A tyrosine on one of the target's helices stood out in this site, touched by both a loop and the framework of the starting antibody Fv. The target was an archaeal polymerase beta nucleotidyltransferase domain-containing protein. All structures and outcomes here were computed, with each change judged from a predicted interface rather than measured.

Target: MAELKKQERSIIKVLENEKDILFAYLFGSYAKGTQDEKSDIDIAVYLIDEKILEKYPLYPSKIAIRIEDVLDKKKVDVRILNGSTLRFRNQVLMHGKLLHSKDEKKRIEFETSSLDQYYDFKPHIDRYDAARRARLGV

Starting Fv: VH: QVQLQQSGPRLVRPSQTLSLTCAISGDSISERGYFWNWIRQSPSRGLEWLGYTYLRSSWSNDYAVSVKSRITVNPDTSRNQFTLQLNSVTPEDTALYYCARTNSGRIFDYWGQGTLVTVSS VL: QSALTQPASVSGSPGQSITISCTGTSSDVRIRAHVSWYQQHPDKAPKVLLYYVNRRASGVSSRFSGSKSGNTASLTISGLQAEDQADYHCSSGPSSNTWVFGGGTKLTVL

Structure prediction before any mutation:
């Protein structure tokens, strides 16, 4: 517990210093508390302007490396929330933990809009998944 | 486990400042990803969110429009607590006041025990 | 007046199902998918039951379920029990920057 909280503080310092990151979440096994020694630390970031990815397509990898540099022997995966699928956004919002936010009003609108869209689309997702399972005999 | 313990006066005179304190145990107020709120409850208005403080690079606040001109929520990291200051109170501010924590799911998952504050001459 | 509208009271007999509604009051105060529900017994602080429309908080019975249709969220309690007698509050943000609550619903178990 104390080690995990120390790791989170170090991650937050890196995220705070990144001017292009508007807010970020921890997700995956570390957010759920189900991690083991082989688990990646999964971080989802929302960028102020996703056009940075046109100029610096490896920006997520750069952030992952910067975070790994302040942690001991941990692998970090950084994923971008801008333009991501509804399934991924829902995964992060339902099971993730907020690490850092520079604009709470924008973050709340992102969360609310993403959840609204997921909820409105979920009946279609469920019908598609059921049809796929029926075709595969599961 | 996290517990929130409230303290403060139960009687405040009109035009004075209402001050309440919420002490946190089982976690640090400096833990990121949490918001530290004040909410009040009255028979006429029900539950009413007043505002929060939140740590990013520094402490930031957001307040309900209805009280924004009179309210301050302050963290005290050395004592692991936060306070409500509500200025220029009137009898309409008589209510049961709660402190509460919000997690990233936007739910109030831990609440203080409540403090009934009466504003009267 | 509350930003979200709930019925003032609802009643039911043990074993029945009841539904409590929560409706936005204007175009600026709408039910969004981050709607949550709180149970409050007398002289106690509220306790979260549901969030994100229909997600149960830890330890909450599956007898509690939620839904949303348009500008109305609903809390349904199946298999009504005496201990369900309490006040119920919905909460939502009418915009990205505020919290609002309904006026509360007193549930009486007959």
């Amino acid at each position: 517990m104390a080690e995990l909280k120390k790791q989170e503080r170090s991650i937050i310092k890196v995220l705070e210093n990144e001017k292009d990151i508007l807010f970020a979440y921890l997700f995956g096994s570390y957010a759920k508390g189900t991690q083991d020694e082989k688990s990646d630390i999964d971080i989802a970031v929302y960028l102020i302007d996703e056009k940075i990815l046109e100029k610096y397509p490896l920006y997520p990898s750069k952030i992952a490396i910067r975070i790994e540099d302040v942690l001991d022997k941990k692998k970090v995966d950084v994923r971008i929330l801008n333009g991501s699928t509804l399934r991924f956004r829902n995964q992060v919002l339902m099971h993730g933990k907020l690490l850092h936010s520079k604009d709470e009003k924008k973050r709340i609108e992102f969360e609310t809009s993403s959840l609204d869209q997921y909820y409105d689309f979920k009946p279609h997702i469920d019908r598609y998944d059921a049809a796929r399972r029926a075709r595969l005999g599961v | 486990q996290v517990q929130l313990q409230q303290s403060g006066p139960r009687l405040v005179r009109p035009s004075q400042t209402l001050s309440l304190t919420c002490a946190i145990s089982g976690d640090s107020i400096s833990e990121r990803g949490y918001f530290w709120n004040w909410i009040r409850q009255s028979p006429s208005r029900g539950l009413e969110w007043l505002g929060y403080t939140y740590l990013r690079s520094s402490w930031s606040n957001d307040y309900a429009v209805s009280v924004k001109s009179r309210i301050t929520v302050n963290p005290d990291t050395s004592r692991n607590q936060f306070t409500l200051q509500l200025n220029s109170v009137t009898p309409e501010d008589t209510a049961l006041y709660y402190c509460a924590r919000t997690n990233s799911g936007r739910i109030f998952d831990y609440w203080g025990q409540g403090t009934l504050v009466t504003v009267s001459s | 007046q509350s930003a979200l509208t709930q019925p003032a009271s609802v009643s039911g007999s043990p074993g029945q199902s009841i539904t409590i509604s929560c409706t936005g009051t204007s175009s600026d105060v709408r039910i969004r998918a981050h709607v949550s529900w709180y149970q409050q017994h007398p002289d106690k602080a509220p306790k979260v039951l549901l969030y994100y429309v229909n997600r149960r908080a830890s330890g909450v019975s599956s007898r509690f379920s939620g839904s949303k249709s348009g500008n109305t969220a609903s809390l349904t309690i199946s298999g009504l029990q005496a201990e369900d007698q309490a006040d119920y509050h919905c909460s939502s943000g009418p915009s990205s920057n505020t919290w609002v609550f309904g006026g509360g619903t007193k549930l009486t178990v007959l």

Numbering is sequential along each chain, not by an antibody scheme. Binder residues are labelled VH or VL, and unlabelled ones, like that tyrosine, Tyr119, are the target's. Each variant was built on and compared with the reference, the best design up to that point.

The first variant put arginine in place of VH Glu31, lysine in place of VH Arg32 and arginine in place of VH Tyr52. The glutamate had rested on Lys5, the arginine had touched Ile12 and paired with Glu16, and the tyrosine had grazed Glu104. Predicted affinity was lower. No reliable binding mode emerged to explain why.

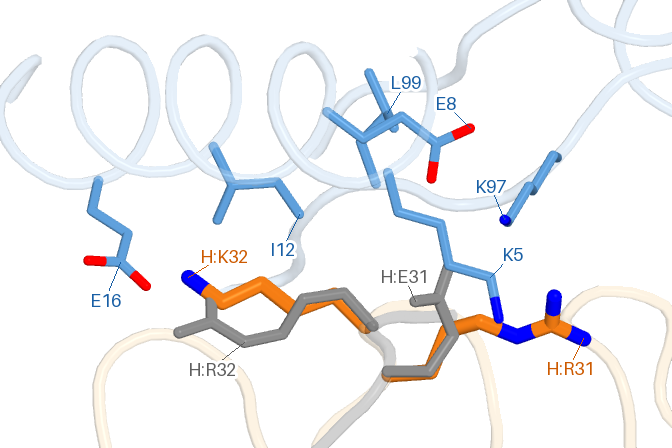
Arginine at VH 31 and lysine at VH 32, overlaid on the reference pose near Lys5, Ile12 and Glu16, with old side chains gray, new ones orange and target residues blue. Dashes in these pictures mark polar contacts in a single prediction; the text goes by what most predictions agree on, which may be fewer bonds.

Isoleucine in place of VL Asn54 changed a CDR-L2 residue that only brushed Tyr119. The variant underperformed in silico. Its placement was uncertain, leaving the cause open.

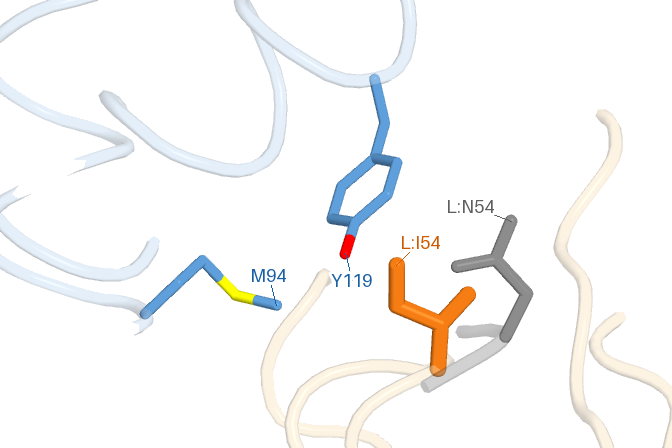
Isoleucine in place of VL Asn54, with Met94 and Tyr119.

Next came glutamate in place of VH Arg106, valine in place of VL Arg55 and isoleucine in place of VL Ser96. The old residues had, respectively, sat near the like charge of Arg107, leaned on Met94 and skimmed Lys105 and Ile108. Together the substitutions were expected to hurt. Without a dependable pose, the charge reversal could not be interpreted.

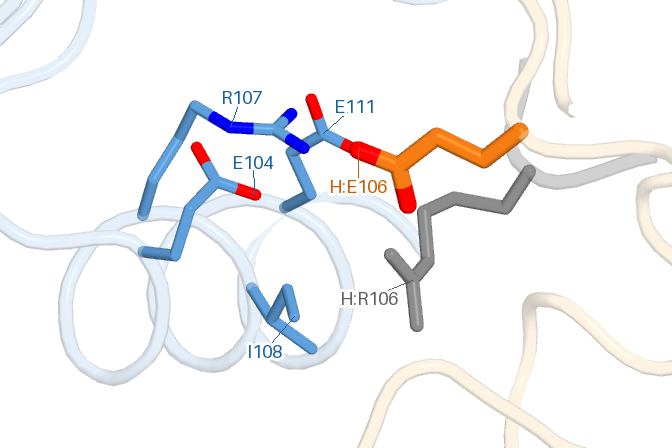
Glutamate in place of VH Arg106, overlaid on the reference pose near Arg107 and Glu111.

Another variant had tyrosine in place of VH Phe35, phenylalanine in place of VH Arg56 and leucine in place of VL His34. The original phenylalanine had lain against Leu98 and Glu104, while the arginine had hydrogen-bonded to the Lys102 backbone and the histidine to Thr112. This variant scored above the start and became the reference.

VH Tyr35 now hydrogen-bonded to Glu104 and Arg107, VH Phe56 covered Leu98, His100, Ser101 and Glu104, and VL Leu34 met Leu115. Added nonpolar packing and a well-placed hydroxyl plausibly helped, although no single substitution could take the credit.

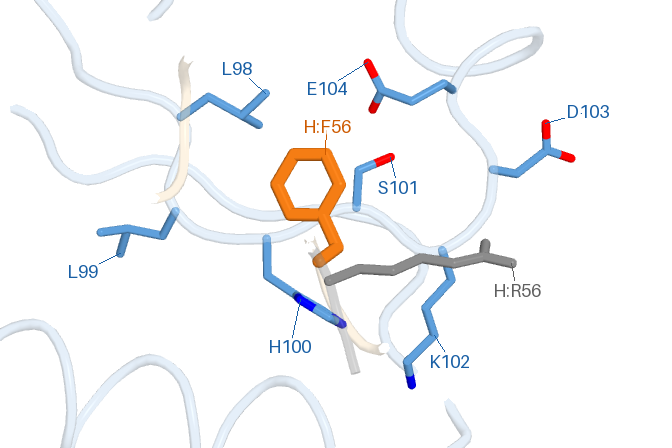
Phenylalanine in place of VH Arg56, with Leu98, His100, Ser101 and Glu104.

Isoleucine in place of VL Asn54 was then retried, the asparagine now lacking any lasting contact. Predicted affinity was essentially unchanged, and asparagine stayed. Isoleucine found no steady partner either, and its earlier cost apparently depended on the surrounding design.

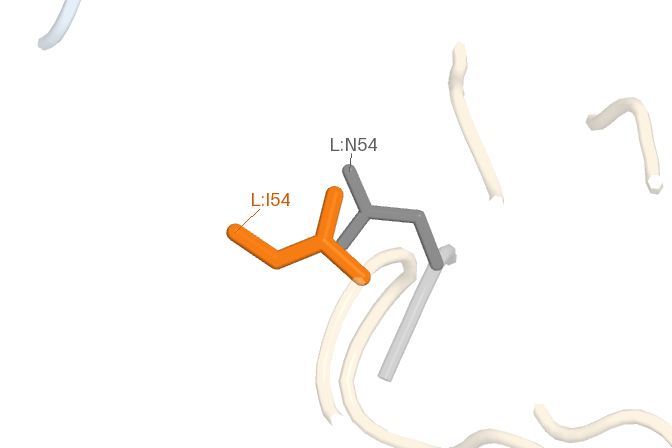
Isoleucine in place of VL Asn54, with no target residue near enough to draw.

Tyrosine in place of VL Ser95 enlarged a CDR-L3 residue that had made no consistent contact. The substitution was expected to enhance affinity and joined the reference. The tyrosine lay against Thr112 and Asp116 and hydrogen-bonded to the aspartate, probably spanning a gap too wide for serine. Elsewhere, VL Pro94 reached Thr112, and VH Arg106 bonded to the Leu93 backbone and no longer crowded Arg107.

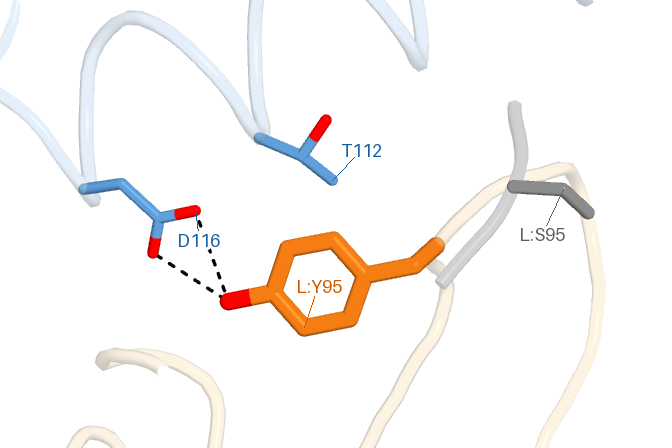
Tyrosine in place of VL Ser95, with Thr112 and Asp116.

Tyrosines in place of VH Arg32 and VH Phe56 accompanied serine in place of VL Tyr95. The arginine had touched Ile12, the phenylalanine the patch around His100, and the tyrosine Thr112 and Asp116. The variant scored far below the reference. VH Tyr32 gained a hydrogen bond to Glu16, but VH Tyr56 lost Leu98 and Glu104 and the serine disengaged, losses that likely outweighed the gain.

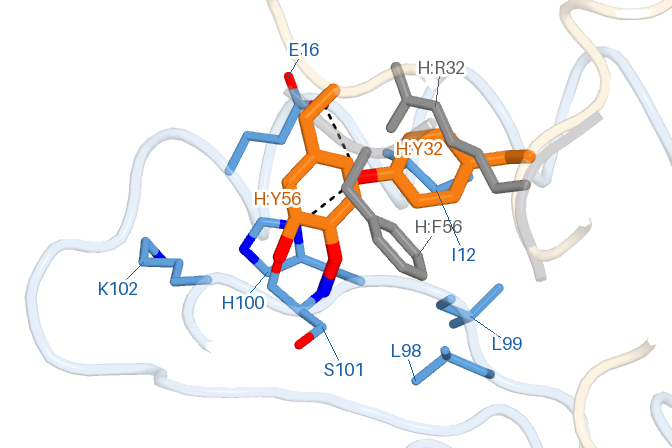
Tyrosines in place of VH Phe56 and VH Arg32, with Ile12, Glu16, His100 and Ser101.

Arginines in place of VH Tyr35 and VL Tyr95 replaced the hydrogen-bond partners of Glu104 and Asp116, alongside tyrosine in place of VH Phe56 beside His100. Predicted affinity was much lower. VH Arg35 formed a salt bridge with Glu104 but approached Arg107, VL Arg95 held no steady contact, and VH Tyr56 lost Glu104. A neighbouring positive charge may offset the benefit of pairing with an acid.

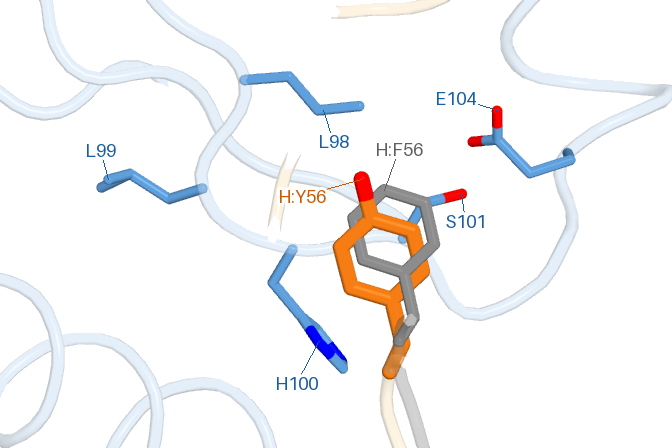
Tyrosine in place of VH Phe56, with Leu98, His100, Ser101 and Glu104.

Tyrosine in place of VH Arg106 was tested alone. This CDR-H3 arginine had bonded to the Leu93 backbone and formed a salt bridge with Glu111. The substitution was expected to reduce affinity. Tyrosine still touched Glu111 and hydrogen-bonded to it, suggesting that the charge or the backbone bond mattered, although contacts elsewhere also disappeared.

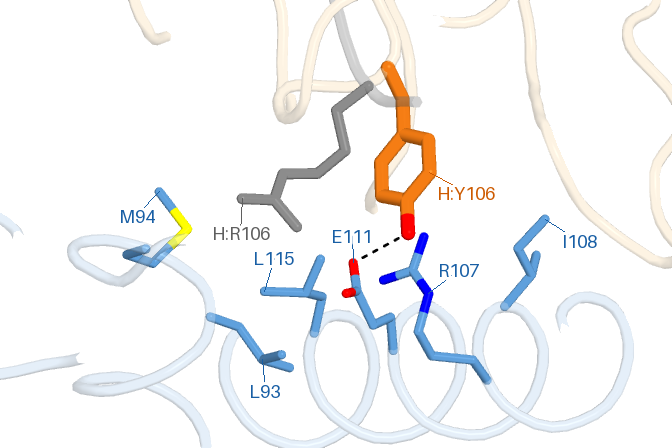
Tyrosine in place of VH Arg106, with Leu93, Arg107 and Glu111.

Glutamine in place of VH Tyr35, leucine in place of VH Arg106 and isoleucine in place of VL Val53 altered partners of Glu104, Glu111 and Tyr119, respectively. The combination underperformed badly in silico. Isoleucine kept Tyr119, whereas glutamine and leucine scarcely reached the target, so the lost polar bonds were the likelier cause.

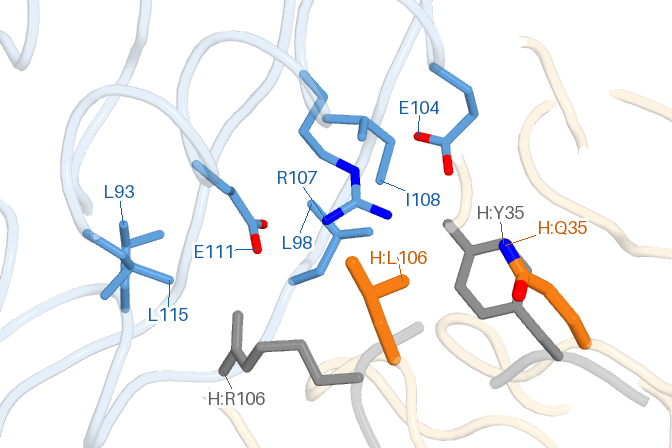
Leucine at VH 106 and glutamine at VH 35, with Glu104, Arg107 and Glu111.

Proline in place of VH Asn103 came with leucine in place of VL Pro94 and serine in place of VL Tyr95. The asparagine had no regular partner, while the VL pair had covered Ile108, Thr112 and Asp116. This variant scored below the reference. Neither the new proline nor the leucine engaged, and serine only grazed Glu109, pointing to the loss of CDR-L3 packing.

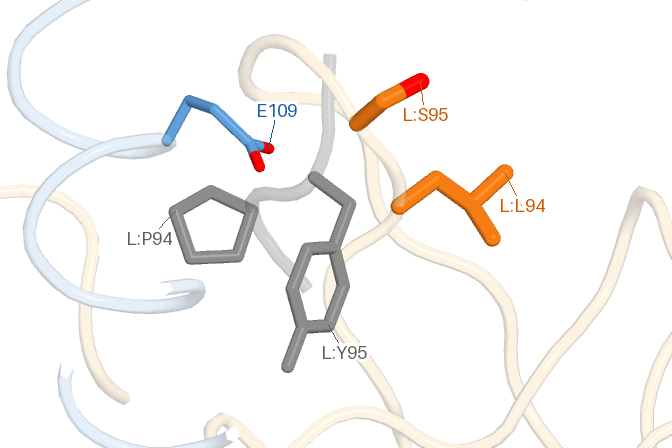
Serine at VL 95 and leucine at VL 94 near Glu109, with the reference overlaid on the new pose.

A further variant carried threonine in place of VH Tyr35, asparagine in place of VH Phe56 and lysine in place of VH Ser104. Both aromatics had contacted Glu104, and the serine had lightly touched Leu98, Arg107 and Glu111. Predicted affinity fell sharply. The Fv shifted, with threonine just reaching Ile108, asparagine on Asp103, and lysine against Leu98, its backbone bonded to Arg107. The rings may have helped hold the earlier orientation.

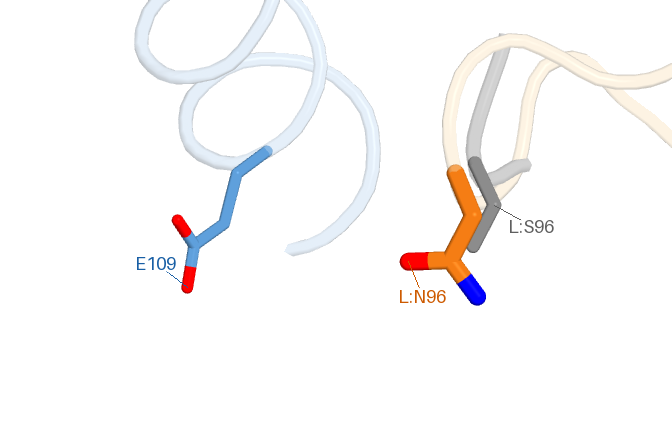

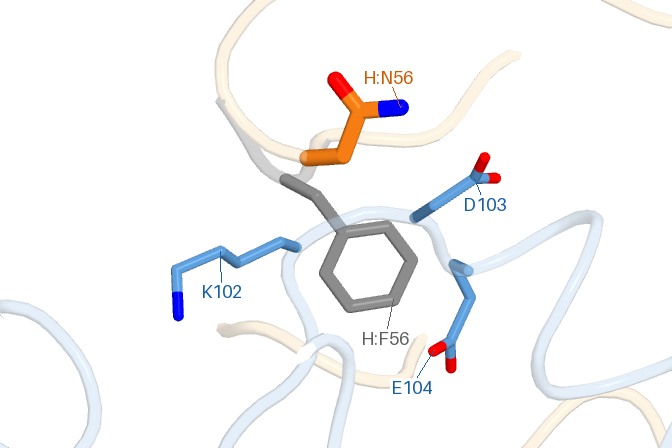

Asparagine in place of VH Phe56 near Lys102, Asp103 and Glu104, with the reference overlaid on the new pose.

Aspartate in place of VH Arg32 was combined with methionines in place of VH Ser57 and VL Tyr52. The arginine had rested on Ile12, and the serine had brushed Glu16 and His100. The tyrosine had nestled among Met94, Leu115 and Tyr119, bonding to the backbone of the latter two. The set was expected to hurt greatly. No trustworthy pose resulted, so blaming the lost tyrosine remained a guess.

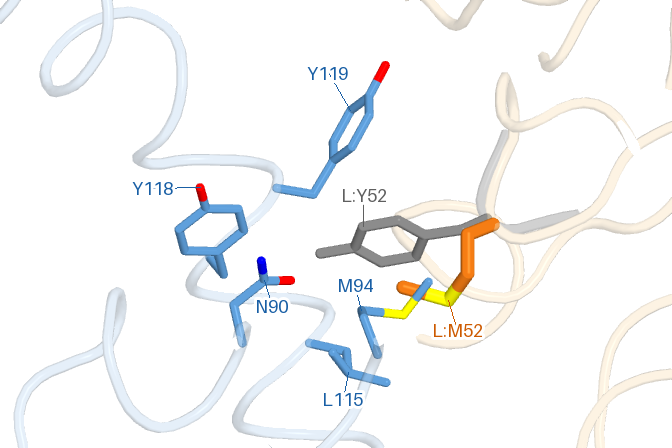
Methionine in place of VL Tyr52, overlaid on the reference pose near Met94, Leu115 and Tyr119.

Histidine in place of VH Phe56, lysine in place of VL Arg32 and isoleucine in place of VL Leu34 followed. The originals had, in turn, covered the His100 patch, paired with Asp116, and touched Thr112 and Leu115. Predicted affinity was far lower. Isoleucine preserved its contacts, but histidine only skimmed Ser101 and lysine lost the salt bridge, so family resemblance apparently did not suffice.

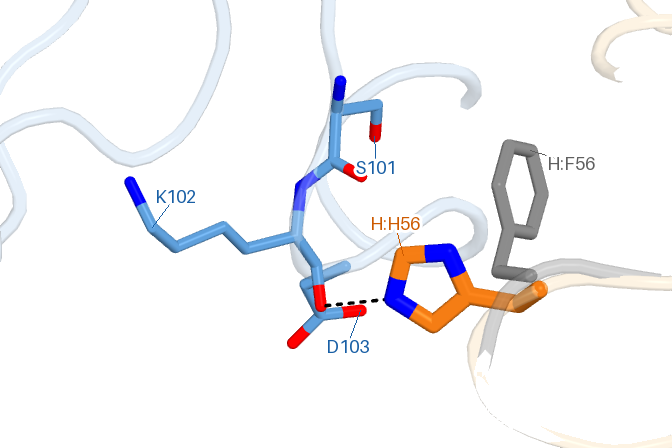
Histidine in place of VH Phe56 near Ser101, Lys102 and Asp103, with the reference overlaid on the new pose.

Tyrosines in place of VH Arg32 and VH Phe56, the partners of Ile12 and the His100 patch, returned with glycine in place of VL Tyr95, which had held Thr112 and Asp116. The variant scored far below the reference. VH Tyr32 kept Ile12, VH Tyr56 lost His100, and glycine had no side chain to offer. Removing the CDR-L3 ring probably contributed again.

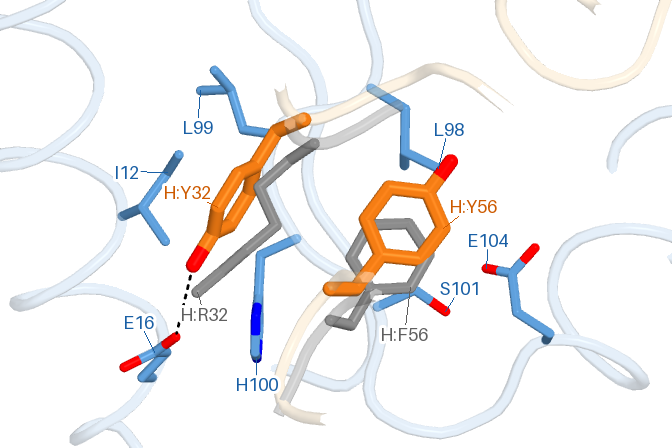
Tyrosines in place of VH Phe56 and VH Arg32, with Ile12, Leu98, Ser101 and Glu104.

The best design therefore carried VH Tyr35, VH Phe56, VL Leu34 and VL Tyr95. It far outperformed the start in silico, with a moderately confident predicted interface.

Final Fv: VH: QVQLQQSGPRLVRPSQTLSLTCAISGDSISERGYYWNWIRQSPSRGLEWLGYTYLFSSWSNDYAVSVKSRITVNPDTSRNQFTLQLNSVTPEDTALYYCARTNSGRIFDYWGQGTLVTVSS VL: QSALTQPASVSGSPGQSITISCTGTSSDVRIRALVSWYQQHPDKAPKVLLYYVNRRASGVSSRFSGSKSGNTASLTISGLQAEDQADYHCSSGPYSNTWVFGGGTKLTVL

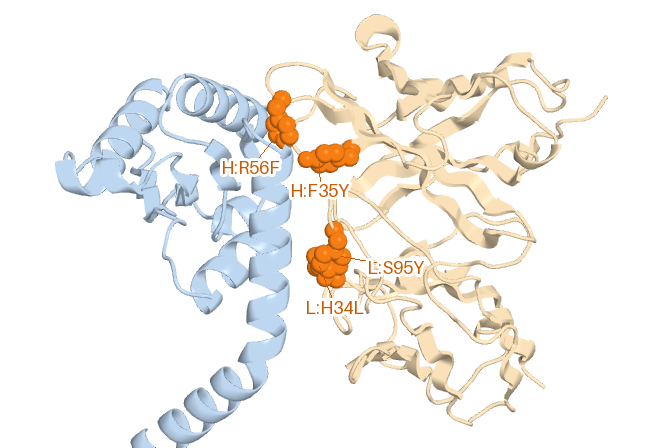
The whole final complex, with the target pale blue, the binder pale orange and side chains that differ from the start as orange spheres.

Along the helix from Thr112 to Tyr119, the predictions favored tyrosine at VL 95, the only gain isolated by a single substitution, and arginine at VL 32, both engaging Asp116. They also favored an aliphatic residue at VL 34 against Leu115 and tyrosine at VL 52 among Met94, Leu115 and Tyr119. In VH, they favored arginine at 106 for Glu111 and the Leu93 backbone, tyrosine at 35 for Glu104, and phenylalanine at 56 over Leu98 and His100. Apart from VL 95 and VH 106, these preferences rested on grouped substitutions. The predictions argued against shrinking the interface aromatics, giving up the salt bridges to Glu111 and Asp116, and adding positive charge beside Arg107.